# Design review: a minibinder against acyl carrier protein

The target is an acyl carrier protein from Streptomycetaceae.

Target sequence: MTDTYDVIRSVLTTTFRIPDDEISPERTLEQLELDSLALAEFALILQERLEVRVDEEHATRATTLAQVTEHLDTLRAQSVTTP

Starting binder: QSERSEMRMYYELADRLFDEFENPGREEEIDEIVRLFKEYFPDVDEESLRRFIRALWRLRRAQ

Here is the predicted structure of the unmutated complex.
Amino acid sequence: MTDTYDVIRSVLTTTFRIPDDEISPERTLEQLELDSLALAEFALILQERLEVRVDEEHATRATTLAQVTEHLDTLRAQSVTTP
Amino acid sequence: QSERSEMRMYYELADRLFDEFENPGREEEIDEIVRLFKEYFPDVDEESLRRFIRALWRLRRAQ
């Protein structure tokens, strides 16, 4: 099973060059200083890597990485269990 | 509902521009898409915008 949080960390470190020691489940997207364009790209990469459909509305500034992980896990479970 | 998310605006603008070009994956067309995108959002970082445009087109082609 692909660990959603590990995918998030990998994308943040490789694509967005955020130091690994600044990444933890309690950090918010705002604290990582990703602007709106970076967040848009982040969502696209996650949709591709996790094979989910992320609609545009997930207001995410105050959202922690743990909450993003949980939301994506929910979407992944909905995709796997057949529409 | 309430969405005035900047992310949504970026997705919608890019998709609209894709409809106006025959091959948005070509570098010459990406150059023009970036130029037009910056007319709406002049402050975006160009290299970040190019990555975003390429990533979105890749996702659209894969479906």

All structures and binding effects described here come from computation rather than measurement.

## 1. E6->Q

E6->Q, in the binder's first helix, is predicted to be neutral. Glutamine still rests against target S36 but loses the hydrogen bond to it, and binder R8 loses its salt bridge to target E56. Neither bond appears essential, and the starting design remains the running best.

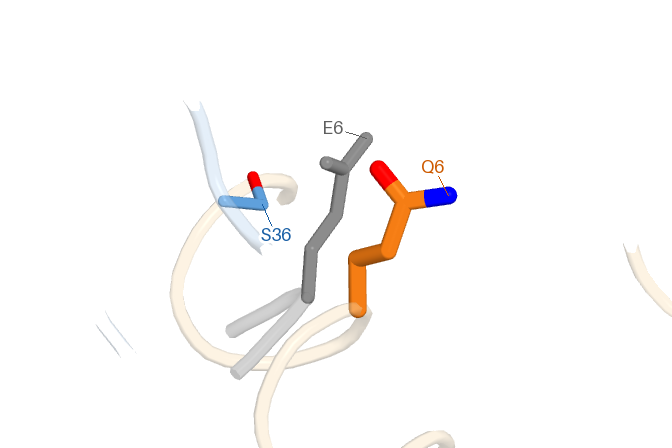
E6->Q beside target S36, with the old side chain gray, the new one orange and target residues blue. Each close-up shows one of several predicted models, with close polar atoms joined by dashes; the text goes by what most predictions agree on, which may be fewer bonds.

## 2. R8->N, R58->L, L59->N

Together, R8->N, R58->L and L59->N have a neutral predicted effect and are not kept. The arginines' salt bridges to target E56 and E48 disappear, while N59 settles against target L44, which L59 only grazed. Either these bridges matter little or the new contact offsets their loss.

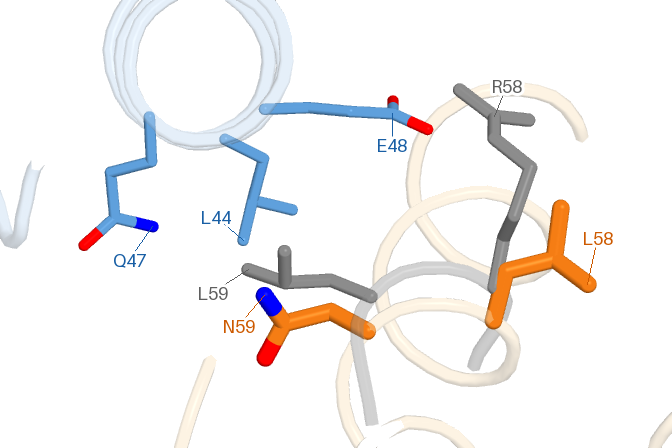
L59->N and R58->L near target L44, Q47 and E48.

## 3. S5->N, R58->A, L59->P

The mutant with S5->N, R58->A and L59->P is predicted to be deleterious. None of the new residues holds a target contact, although binder M7 gains one with target E56. Mutant 2 also lost the bridge to target E48 without a net penalty, so proline disturbing the binder's third helix is a plausible cause.

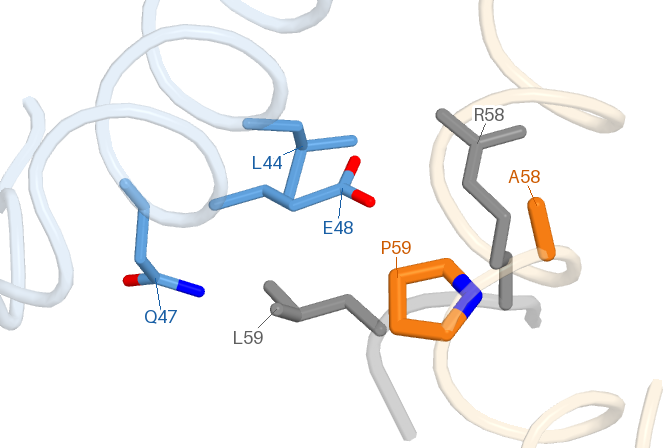
L59->P and R58->A near target L44, Q47 and E48.

## 4. Y10->I, R51->T

The predicted effect of Y10->I with R51->T is strongly negative. Binder Y10 lay against target S36 and L37, and R51 formed a salt bridge with target E41. Shorter, beta-branched residues may fail to reach these partners, but the mutant cannot be placed reliably on the target, and neither mutation can be singled out.

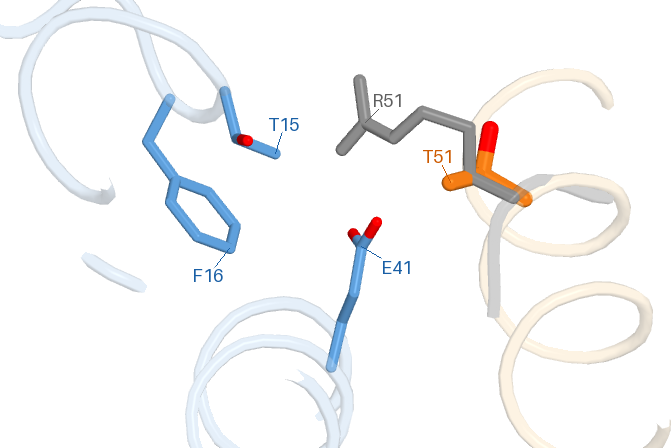
R51->T laid onto the earlier design's pose, with target T15, F16 and E41.

## 5. E3->M, R26->E, E29->D

E3->M, R26->E and E29->D are predicted to be beneficial as a set, and all enter the running best. Where E3 had no stable contact, M3 meets target L39 and R61. Binder R8 also switches its bridge from target E56 to E57. Binder positions 26 and 29 stay off the interface, so added nonpolar contact from methionine is the likeliest explanation, though it is not tested alone.

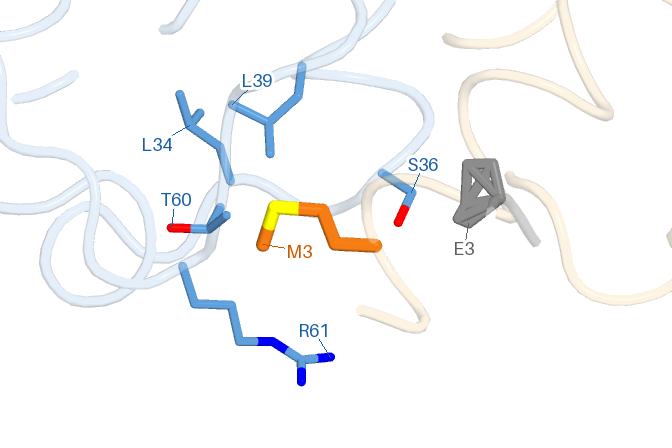
E3->M with target L34, S36, L39, T60 and R61, the old binder laid onto the new pose.

## 6. Y11->E

Y11->E is predicted to be deleterious. The tyrosine covered target A40 and L44 and hydrogen-bonded to the A40 backbone. Glutamate keeps none of this, and binder R8 loses its bridge to target E57. A carboxylate probably suits neither this nonpolar patch nor the acidic surface around it.

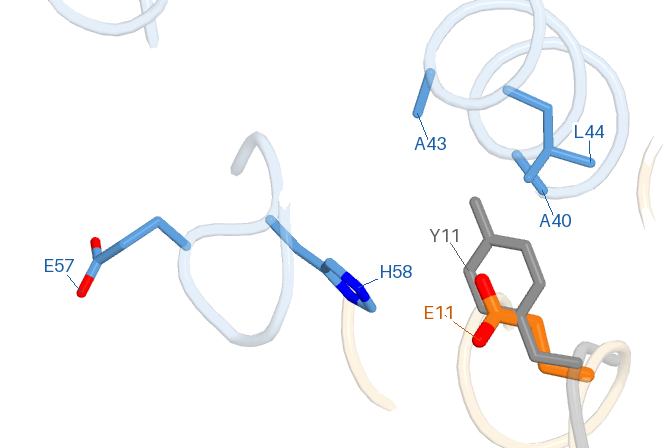
Y11->E with target A40, A43, L44, E57 and H58.

## 7. L59->V

For L59->V the predicted effect is positive, and this mutant becomes the running best. Near the end of the binder's third helix, leucine touched target Q47, whereas valine meets target L44. A compact hydrophobic side chain against a leucine seems the better match.

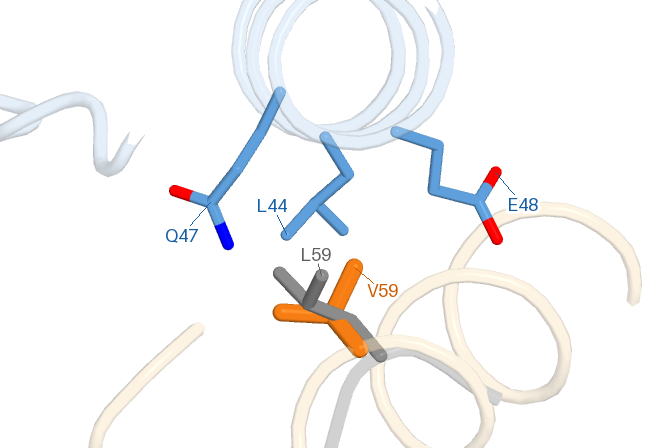
L59->V near target L44, Q47 and E48.

## 8. V59->M

V59->M is predicted to be strongly deleterious, so valine stays. Methionine keeps target L44 and adds Q47. Elsewhere, binder L49 gains target L37, while binder Y11 loses a contact with target E56. These contacts do not readily explain so large a penalty, though the longer side chain may shift how the helices sit.

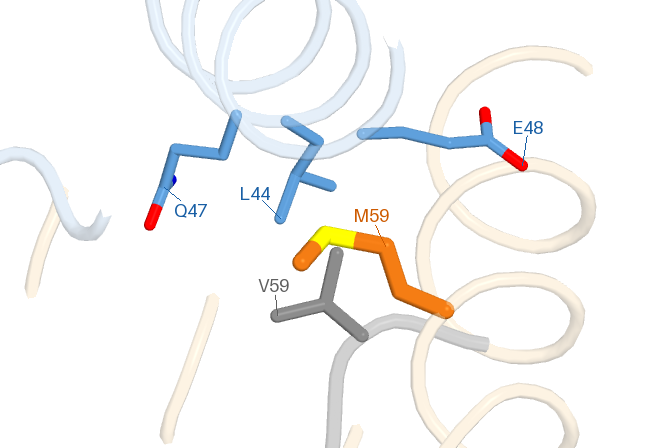
V59->M near target L44, Q47 and E48.

## 9. E6->L, M7->K, F52->W

Combining E6->L, M7->K and F52->W has a strongly negative predicted effect, leaving no dependable model of the complex. E6 hydrogen-bonded to target S36, M7 lay among target S36, L39, A40 and E56, and F52 covered target L37, A40 and L44. A lost bond, a buried charge or an oversized ring could each contribute.

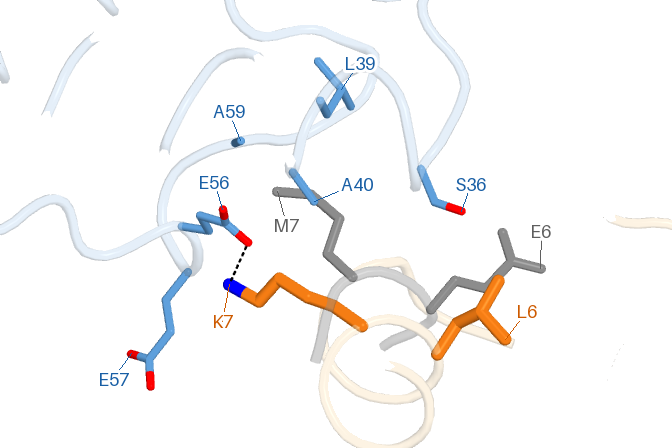
M7->K and E6->L with target S36, L39, A40, E56, E57 and A59.

## 10. M7->E, D45->G

M7->E with D45->G is predicted to be strongly deleterious. E7 retains target S36 but loses L39, A40 and E56, while the loop mutation removes only a glancing contact with target L37. The likelier cause is a negative charge at a largely nonpolar site beside target E56, although glycine could also loosen the loop.

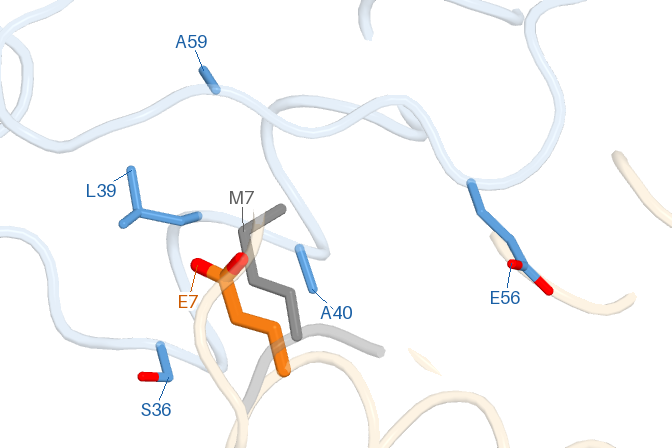
M7->E with target S36, L39, A40, E56 and A59.

## 11. E6->Q, A14->G

The pair E6->Q and A14->G is predicted to be beneficial, and both are carried forward. Q6 preserves the contact and hydrogen bond with target S36, and binder position 14 has no lasting target contact before or after. The contacts do not explain the gain. E6->Q alone was neutral in the starting design, so A14->G or the changed background may matter.

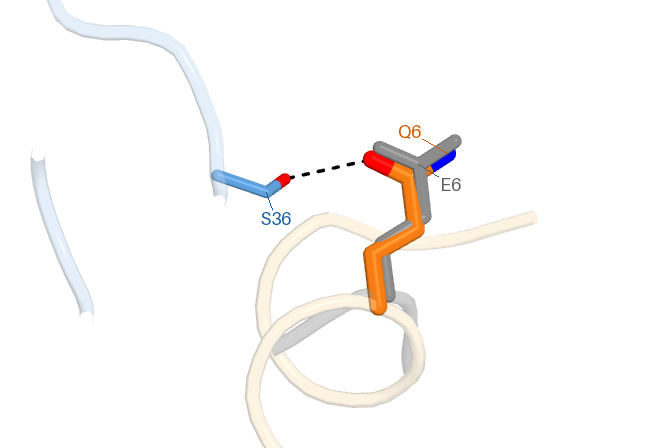
E6->Q beside target S36.

## 12. Y10->F, Y11->L, D43->G

With Y10->F, Y11->L and D43->G, the predicted effect is strongly negative. F10 keeps target S36 and L37, and binder loop position 43 remains off the interface. L11 still touches target L44 but loses A40, E56 and the backbone hydrogen bond. Taken with mutant 6, this suggests that position 11 needs tyrosine's reach and perhaps its hydroxyl.

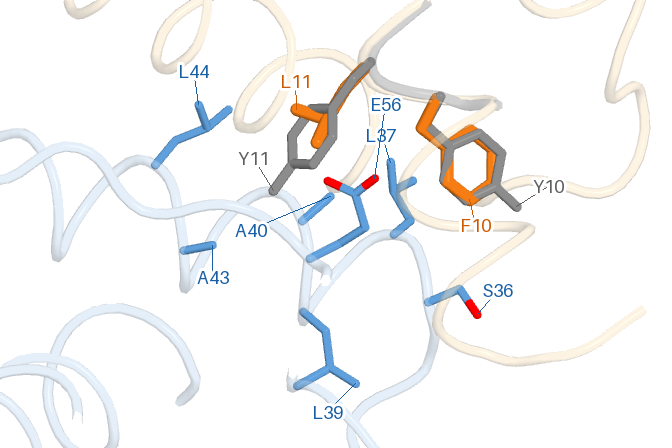
Y11->L and Y10->F with target S36, L37, L39, A40, A43, L44 and E56.

## 13. Y10->F

On its own, Y10->F is predicted to be neutral and is not adopted. Either ring lies against target S36 and L37, so this hydroxyl appears dispensable. That points to Y11->L, or possibly D43->G, as the source of the penalty in mutant 12.

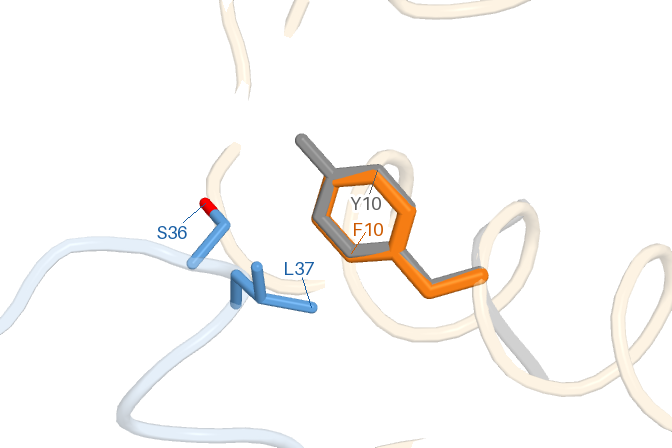
Y10->F beside target S36 and L37.

## 14. R4->P, M7->F

R4->P plus M7->F is predicted to be strongly deleterious. P4 keeps target E57 but loses E56, and F7 keeps target L39, A40 and E56 but loses S36 and A59. The bridge from binder R8 to target E56 also breaks. New contacts, from binder Y10 to target S36 by hydrogen bond and from binder L49 to target L37, do not compensate. A rigid ring may fit poorly where flexible methionine sat.

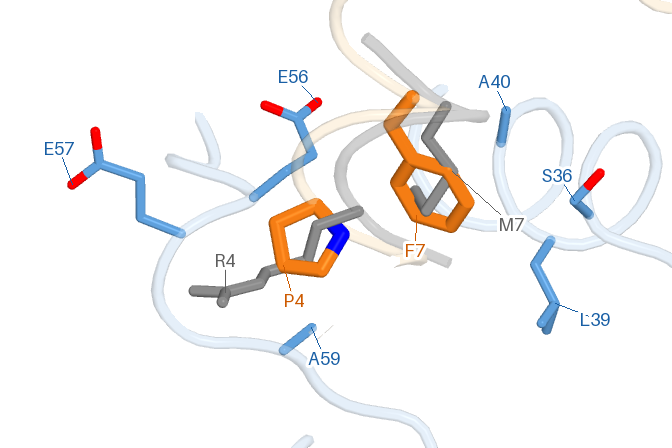
M7->F and R4->P with target S36, L39, A40, E56, E57 and A59.

## 15. R4->P, Y10->F

Pairing R4->P with Y10->F makes no appreciable predicted difference, and the running best stands. Like arginine, P4 touches target E56 and E57. Binder R8 gains a bridge to target E57, while binder R58 loses its close packing with target E48. Proline is tolerated this early in the helix, which implicates M7->F in mutant 14.

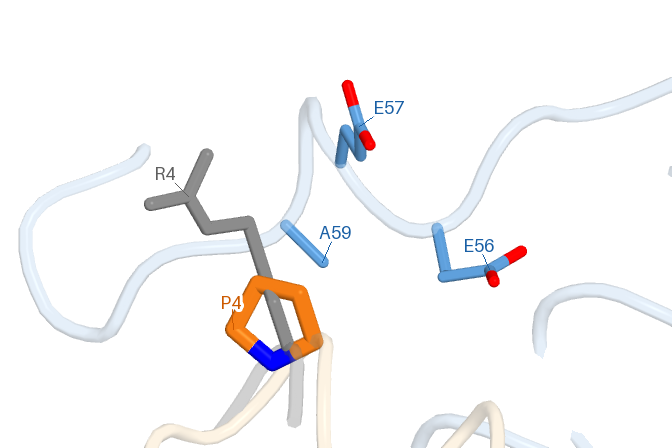
R4->P near target E56, E57 and A59.

## 16. R51->G, F52->W, R58->V

The predicted effect of R51->G, F52->W and R58->V is strongly negative, and no reliable binding arrangement emerges. The mutant removes the arginines that paired with target E41 and E48 and enlarges the ring that covered target L37, A40, E41 and L44. Glycine may also weaken the helix. Mutants 4 and 9 likewise cast suspicion on binder positions 51 and 52, but neither position is mutated alone.

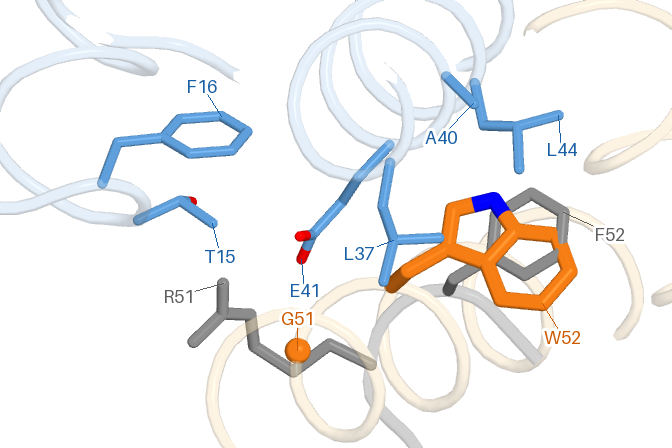
F52->W and R51->G with target T15, F16, L37, A40, E41 and L44.

## 17. D45->E

D45->E is predicted to be neutral and is not kept. The loop aspartate only brushed target L37, and glutamate makes no persistent contact. Binder R58 also loses its packing against target E48, apparently at little cost.

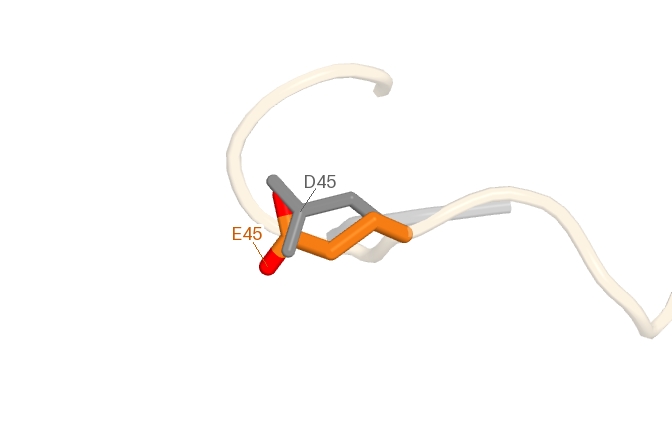
D45->E, with no target residue close enough to be drawn.

## The overall best design

Mutant 11 is the overall best, with a large predicted improvement over the start. It carries E3->M, E6->Q, A14->G, R26->E, E29->D and L59->V.

Final binder: QSMRSQMRMYYELGDRLFDEFENPGEEEDIDEIVRLFKEYFPDVDEESLRRFIRALWRVRRAQ

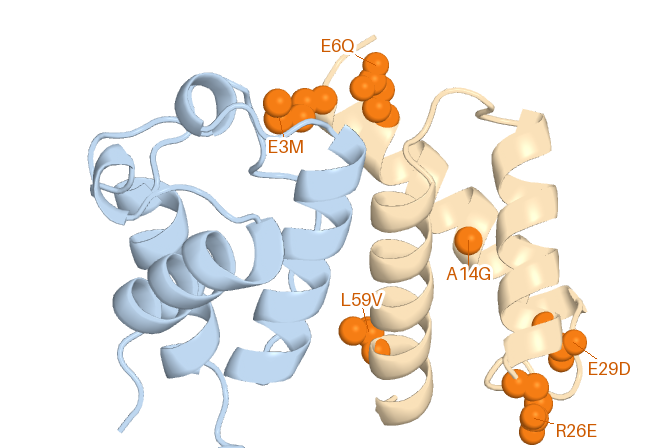
The final complex, with the target pale blue, the binder pale orange and side chains that differ from the start as orange spheres.

## What this target wants from a binder

The predictions favor nonpolar coverage of target L37, L39, A40 and L44. On the binder's first helix, that means flexible M7, Y11 with its hydrogen bond to the target backbone, and probably M3. Binder position 10 accepts tyrosine or phenylalanine, and either glutamine or glutamate at position 6 can bond to target S36. On the third helix, binder F52, A55, L56 and a compact V59 gather around target L44, while V44 in the binder's loop meets target L37.

Binder R8, R51 and R58 pair with the surrounding acids, target E56, E41 and E48 respectively. R8 and R58 appear replaceable, whereas R51 is safer kept.

The predictions disfavor glutamate at binder position 11 and methionine at 59. On the less direct evidence of combined mutations, they also argue against a charge or phenylalanine at 7, leucine at 11, tryptophan at 52, proline at 59, and shorter side chains at 10 and 51.